# Shaping a minibinder for Arcve_1935, step by step

The target is the UPF0235 protein Arcve_1935 from Archaeoglobales.

Target sequence: MKIRDAIKAASNGVYISIEVTPNSKQSCVYGYNEWRKSIAVRVKAPPKGGKANAEIVELFSKIFRKKVEIVKGHTSSQKVIFVHSASPQEVESLLVKSLEK

Starting binder: MSEEEFRRLRGELSDRADDLANALEDKFFEKNGIAPIQVLSQEAMAAVMRAFFKENRKEHDALWAEYDRELAELERRYNQ

All structures and changes in binding described here are computed predictions, and none has been measured.

## Step 1: I37Y + Q42A

Binder I37, in the loop between the two helices, rests against target Y15, while Q42 in the second helix only grazes target V57.

The variant is predicted to bind much more tightly than the start and becomes the current lead. Y37 lies against target Y15, K72 and V80 and makes a backbone hydrogen bond to Y15, whereas A42 just brushes target E69. The ring's broader coverage of the target's strands is the likeliest explanation, though the replacements are not tested separately.

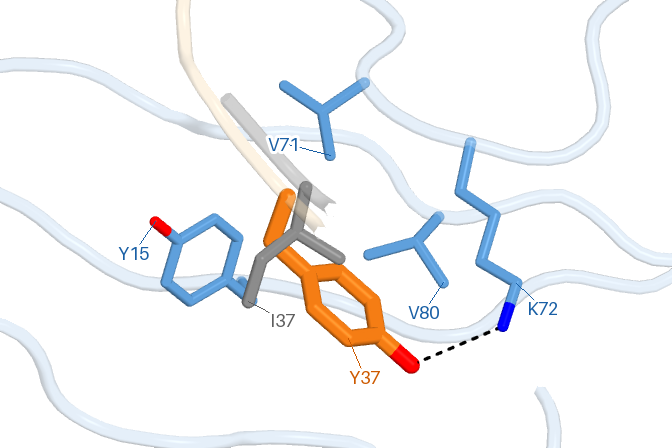
I37Y beside target Y15, V71, K72 and V80, with the old side chain gray, the new one orange and target residues blue. In every panel, a dashed line is a polar contact in that particular model; the discussion ignores those that don't recur across predictions.

## Step 2: A21W + E25D + D26N + Q38R

E25, in the binder's first helix, hydrogen-bonds to the backbone of target G73, H74 and T75 and to the H74 side chain. The others make light contact: A21 with target T75 and S76, D26 with K72, and Q38 with V71.

This set is predicted to weaken binding greatly and is dropped. The binder has no reliable placement, so its new contacts are unknown. Aspartate may be too short to reach as E25 does, and tryptophan may crowd the same target loop.

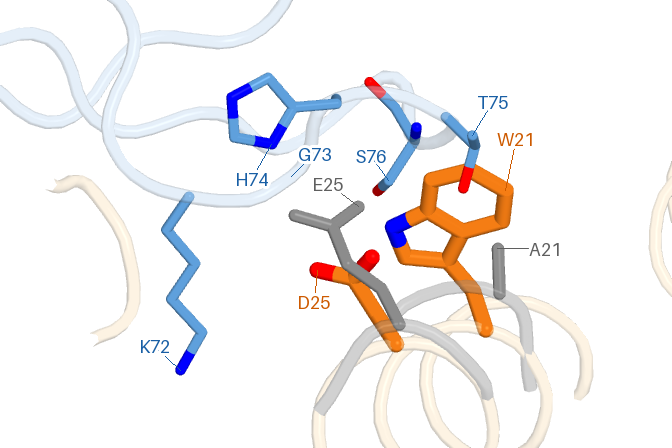
E25D and A21W overlaid on the earlier pose, near target K72 through S76.

## Step 3: D18G + E25M + D26A + Q38L

Binder D18 hydrogen-bonds to target S76, S77 and Q78, and E25 holds target G73 through T75. D26 and Q38 skim target K72 and V71, respectively.

Predicted binding is much weaker, so the current lead stays. The pose becomes uncertain. Neither glycine nor methionine can supply a carboxylate's hydrogen bonds, which plausibly loosens both ends of the target loop.

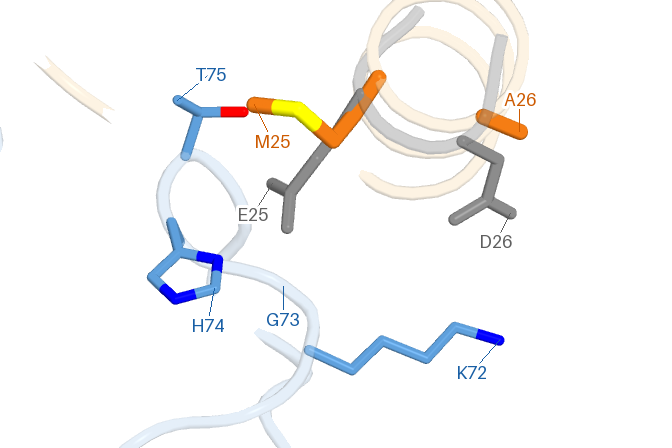
E25M and D26A overlaid on the earlier pose, beside target K72 through T75.

## Step 4: E25D + Y37F

Binder E25 grips the target's G73 to T75 stretch, and Y37 covers target Y15, K72 and V80.

The pair is predicted to bind much more weakly and is set aside. Although both replacements look conservative, no dependable pose emerges. One removes a methylene and the other a hydroxyl, so reach or polarity could be responsible.

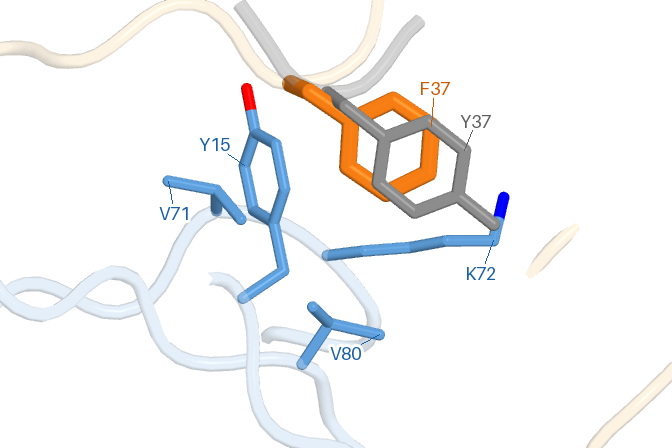
Y37F with target Y15, V71, K72 and V80.

## Step 5: D15E + E25L

Binder D15 forms a salt bridge with target R36, and E25 bonds to the backbone around target H74.

A large loss of binding is predicted, leaving the current lead in place. The binder's position is unresolved. E15 keeps its charge, but leucine cannot accept hydrogen bonds through its side chain, making E25L the stronger suspect.

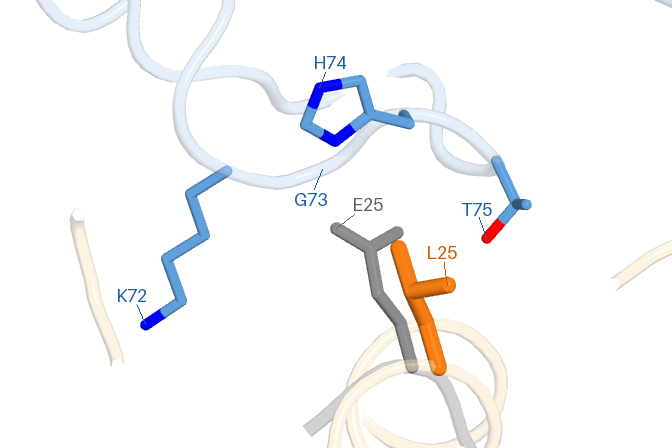
E25L next to target K72 through T75.

## Step 6: D15Q + L40H

Binder D15 pairs with target R36, while loop residue L40 hardly reaches target E69.

These replacements are predicted to weaken binding sharply and are not kept. Q15 only grazes R36, and H40 settles against target F82 and H84. Binder D18 picks up a salt bridge to R36 but loses its bond to target Q78, and binder V39 leaves target V71. The new contacts apparently fail to offset those lost.

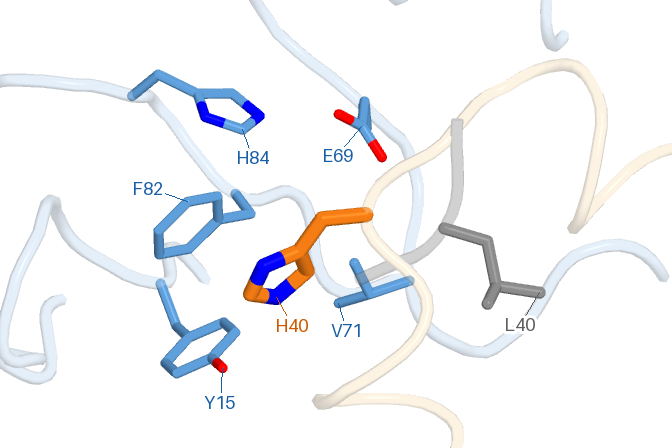
L40H among target Y15, E69, V71, F82 and H84.

## Step 7: D18E + A21V

Binder D18 hydrogen-bonds along target S76 through Q78, and A21 sits lightly by target T75 and S76.

The variant is predicted to bind far more weakly and is discarded. E18 keeps the bonds to S76 and S77 but not Q78. V21 presses on T75, which also gains contacts with binder E25 and F52. Extra bulk may strain the fit, but the contacts do not explain so large a drop.

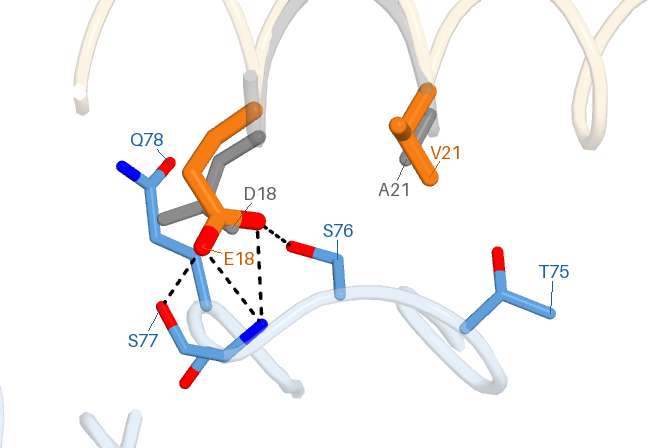
D18E and A21V facing target T75 through Q78.

## Step 8: D18N + E25D

Both binder acids engage one target loop, D18 at S76 through Q78 and E25 at G73 through T75.

The pair is predicted to weaken binding, and the current lead stands. N18 hydrogen-bonds only to S77, while D25 bonds to T75 and no longer reaches G73 or H74. Binder Y37 also loses its backbone bond to target Y15. Despite some new contacts elsewhere, this supports the inference that position 25 needs glutamate's length.

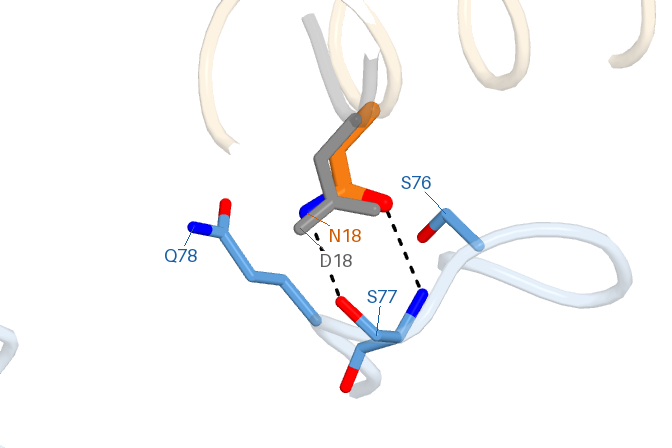
D18N alongside target S76, S77 and Q78.

## Step 9: A21M + Y37D + V39I + A42R

In the binder's loop, Y37 covers target Y15, K72 and V80, and V39 nestles against V71 and F82. Binder A21 is marginally in touch with target T75 and S76, as is A42 with E69.

Much weaker binding is predicted, and nothing carries forward. No trustworthy pose remains. Putting a small acid on a largely hydrophobic patch is a probable cause, though the other replacements all add bulk and could contribute.

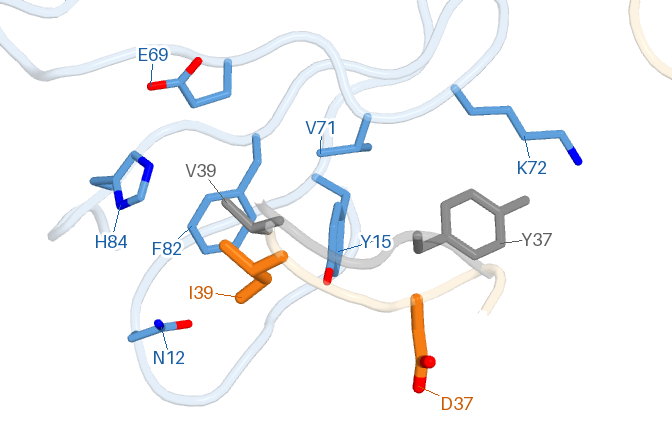
Y37D and V39I overlaid on the earlier pose, near target Y15, V71, K72 and F82.

## Step 10: A21L + F53H

Binder A21 brushes target T75 and S76, and F53 in the second helix leans on T75.

This variant is predicted to bind much more weakly and is dropped. L21 contacts both target residues, but H53 nearly lets go of T75. Binder D18 loses its bonds to target S76 and Q78, while W64 gains contact with target P47 and K48. Leucine may displace the loop, or T75 may miss phenylalanine's nonpolar face.

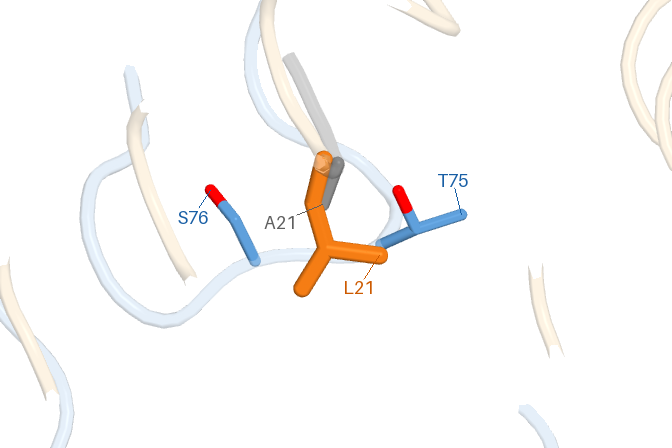
A21L against target T75 and S76.

## Step 11: E25Q + W64V

Binder E25 hydrogen-bonds to target G73 through T75, while W64 in the second helix just reaches T75 and S76.

The replacements are predicted to weaken binding substantially, so the current lead remains. The complex cannot be placed reliably. Glutamine has glutamate's length without its charge, hinting that the carboxylate matters, but losing the large tryptophan could also disturb the binder's own packing.

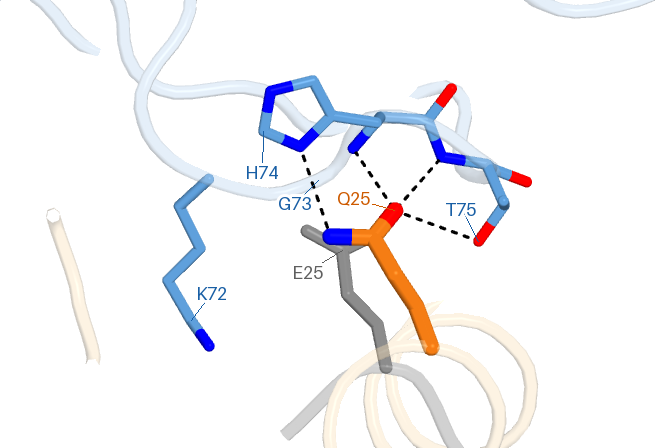
E25Q by target K72 through T75.

## Step 12: N22M + Y37P + V39P + N56S

Binder N22 hydrogen-bonds to target S76. Y37 and V39 cover the strand surface that includes target Y15, V71 and F82, and N56 has no lasting target contact.

The set is predicted to bind much more weakly and is abandoned. Its pose is uncertain. Prolines restrict the backbone and lack an amide hydrogen, so they probably reshape the binder's loop, while methionine gives up N22's polar group.

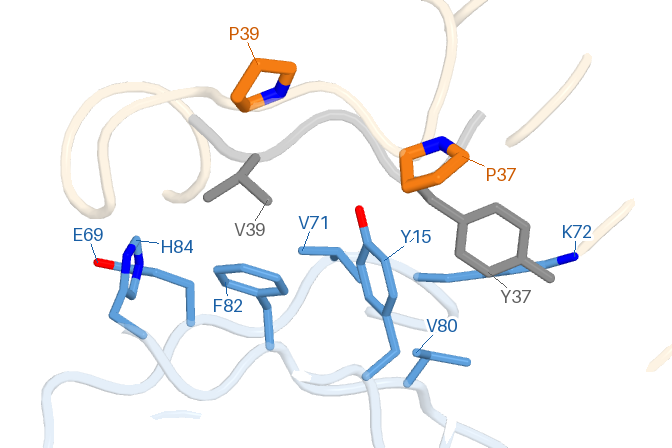
Y37P and V39P overlaid on the earlier pose, facing target Y15, V71, V80 and F82.

## Step 13: G11R + A51G

Neither binder G11, in the first helix, nor A51, in the second, has a steady contact with the target.

The pair is predicted to strengthen binding and becomes the current lead. R11 lightly touches target E19 and N33, G51 stays out of contact, and binder D18 loses its bond to target S76. Arginine may help through attraction to E19 or by favoring a helix more than glycine does, but such faint contacts leave the reason open.

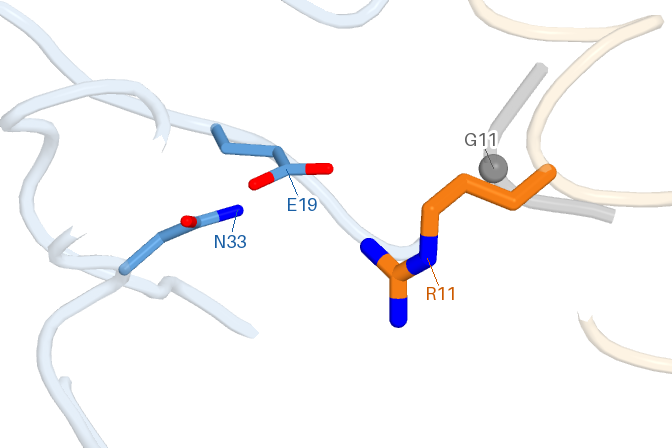
G11R near target E19 and N33.

## Step 14: D18N + N56L

Binder D18 now lies against target S76 and S77 and hydrogen-bonds to S77. N56 makes no regular target contact.

Predicted binding is essentially unchanged, and the current lead is retained. N18 preserves the S77 bonds, L56 remains off the interface, and binder D15 gains a bond to target Q78. Position 18 seems able to do without a charge here, which points toward E25D as the costlier replacement in step 8.

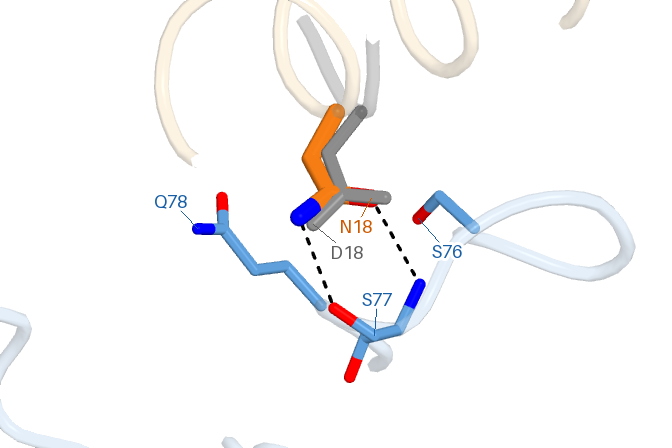
D18N with target S76, S77 and Q78.

## Step 15: D18A + A42N

Binder D18 bonds to target S77, and A42 only skims target E69.

The variant is predicted to bind about as tightly as the current lead and is not adopted. A18 makes a backbone hydrogen bond to target S76 and touches Q78, while N42 rests on E69. Binder A21 meets S76, and binder D15 approaches the like-charged target E19. Either D18's side chain matters less than its bonds suggest, or the new packing compensates.

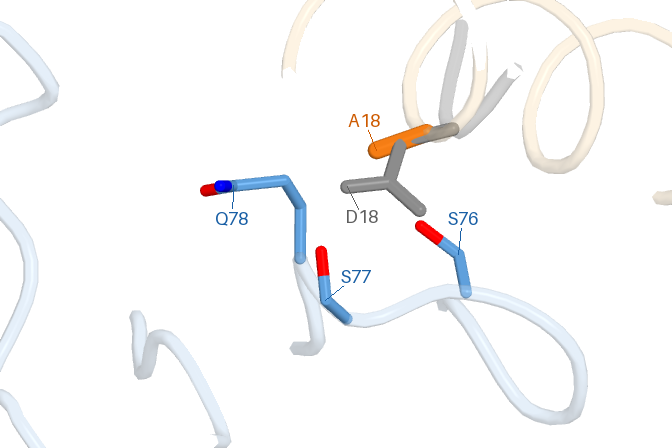
D18A beside target S76, S77 and Q78.

## Step 16: Q38Y + V39I + M49L + H60N

Binder Q38 grazes target V71, and V39 fits against E69, V71 and F82. From the binder's second helix, M49 contacts target H74 and H60 contacts T75.

This combination is predicted to weaken binding greatly and is discarded. It yields no dependable pose. V39I also appears in step 9, so that site may be snug, but branched leucine might equally fit H74 less well than flexible methionine.

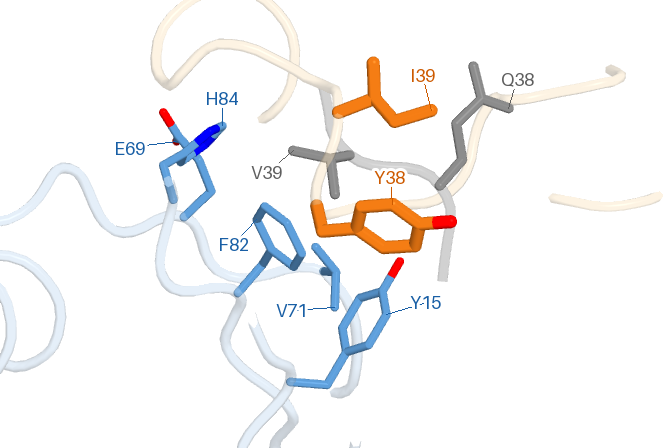
V39I and Q38Y overlaid on the earlier pose, near target Y15, E69, V71, F82 and H84.

## Step 17: I34V + Q38E + H60N + L63I

Binder H60 lies against target T75, and Q38 brushes target V71. I34 and L63 have no persistent target contacts.

The variant is predicted to bind more tightly and takes over as the current lead. N60 keeps the contact with T75 and adds a hydrogen bond, and binder W64 now bonds to the T75 backbone. E38 still only brushes V71, while V34 and I63 stay clear. Better polar pairing with T75 is a plausible reason, although H60N is never isolated and also appears in the set from step 16.

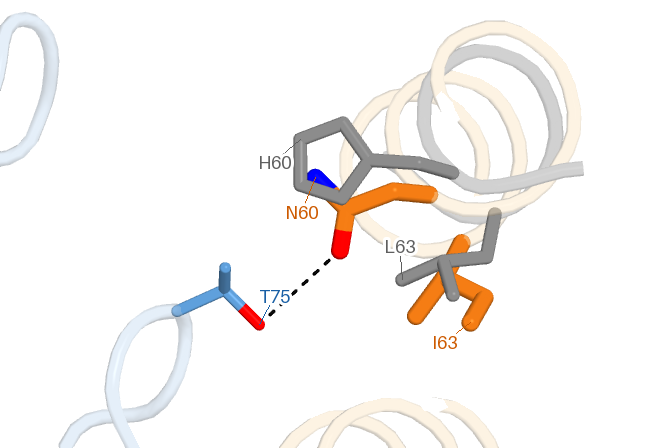
H60N and L63I, shown with target T75.

## Step 18: D18N + A42S + G51A + N56A

Binder D18 lies along target S76 through Q78 and bonds to S77. A42 is just within reach of target E69, while G51 and N56 lack steady contacts.

The set is predicted to bind much more weakly, so the current lead holds. N18 keeps the S77 bonds, S42 bonds to E69, and both alanines remain out of contact. However, salt bridges from binder R11 to target E19 and from binder D19 to target R36 disappear, as does binder D15's packing against R36. Those losses may explain the drop, though which replacement triggers them is unclear.

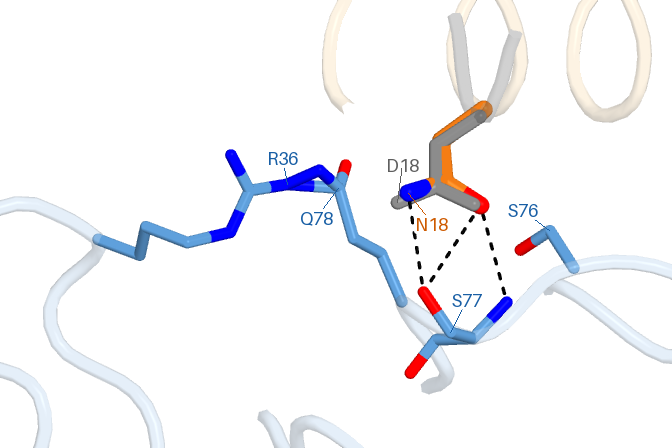
D18N with target R36, S76, S77 and Q78.

## Step 19: V39P + M45Y

Binder V39 sits among target Y15, E69, V71 and F82, and M45 rests against target H74.

The pair is predicted to weaken binding severely and is not kept. The binder has no reliable placement. Proline may distort the loop, as suspected in step 12, and tyrosine may be too bulky beside H74.

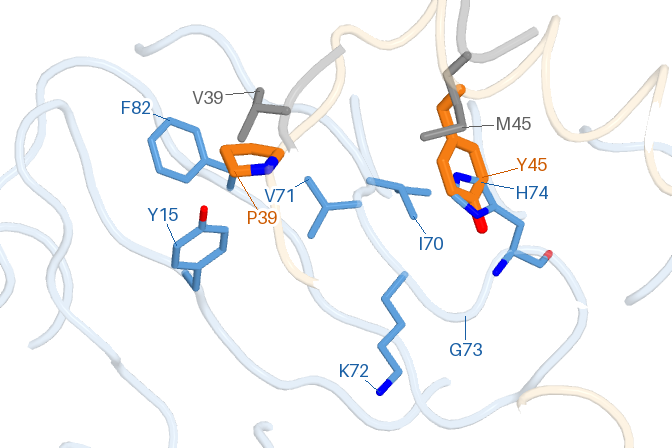
V39P and M45Y overlaid on the earlier pose, near target Y15, I70 through H74, and F82.

## The resulting design

The best design is the step 17 variant, carrying G11R + I34V + I37Y + Q38E + Q42A + A51G + H60N + L63I. It is predicted to bind much more tightly than the start, and its interface is modelled with confidence.

Final binder: MSEEEFRRLRRELSDRADDLANALEDKFFEKNGVAPYEVLSAEAMAAVMRGFFKENRKENDAIWAEYDRELAELERRYNQ

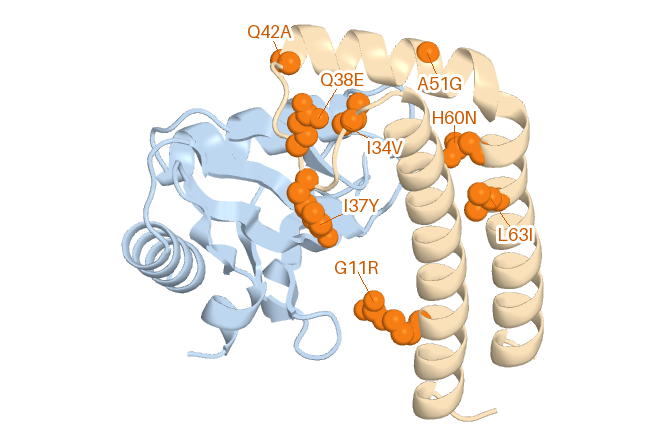
The whole final complex, with the target pale blue, the binder pale orange and side chains that differ from the start as orange spheres.

## What this target wants

The predictions favor a close grip on the target's G73 to S77 loop. Glutamate at binder position 25 appears central, since every variant that replaces it is predicted to bind more weakly, though always with other replacements present. Binder F29, M45 and M49 give target H74 nonpolar neighbors, while F53, N60 and W64 offer T75 packing and hydrogen bonds. Binder N22 and D18 bond to S76 and S77, with position 18 tolerating asparagine or alanine in some combinations.

On the target's strands, the predictions favor tyrosine at binder position 37, spanning Y15, K72 and V80, and a compact valine at 39 against V71 and F82. Complementary charges complete the modelled interface: binder R11 pairs with target E19, D15 and D19 with target R36, and D26 with target K72.

Because replacements come in groups, the warnings are inferences. The predictions argue against shortening or neutralizing binder E25, enlarging A21 or V39, putting proline in the binder's loop, giving up Y37, and disrupting the salt bridges to target R36.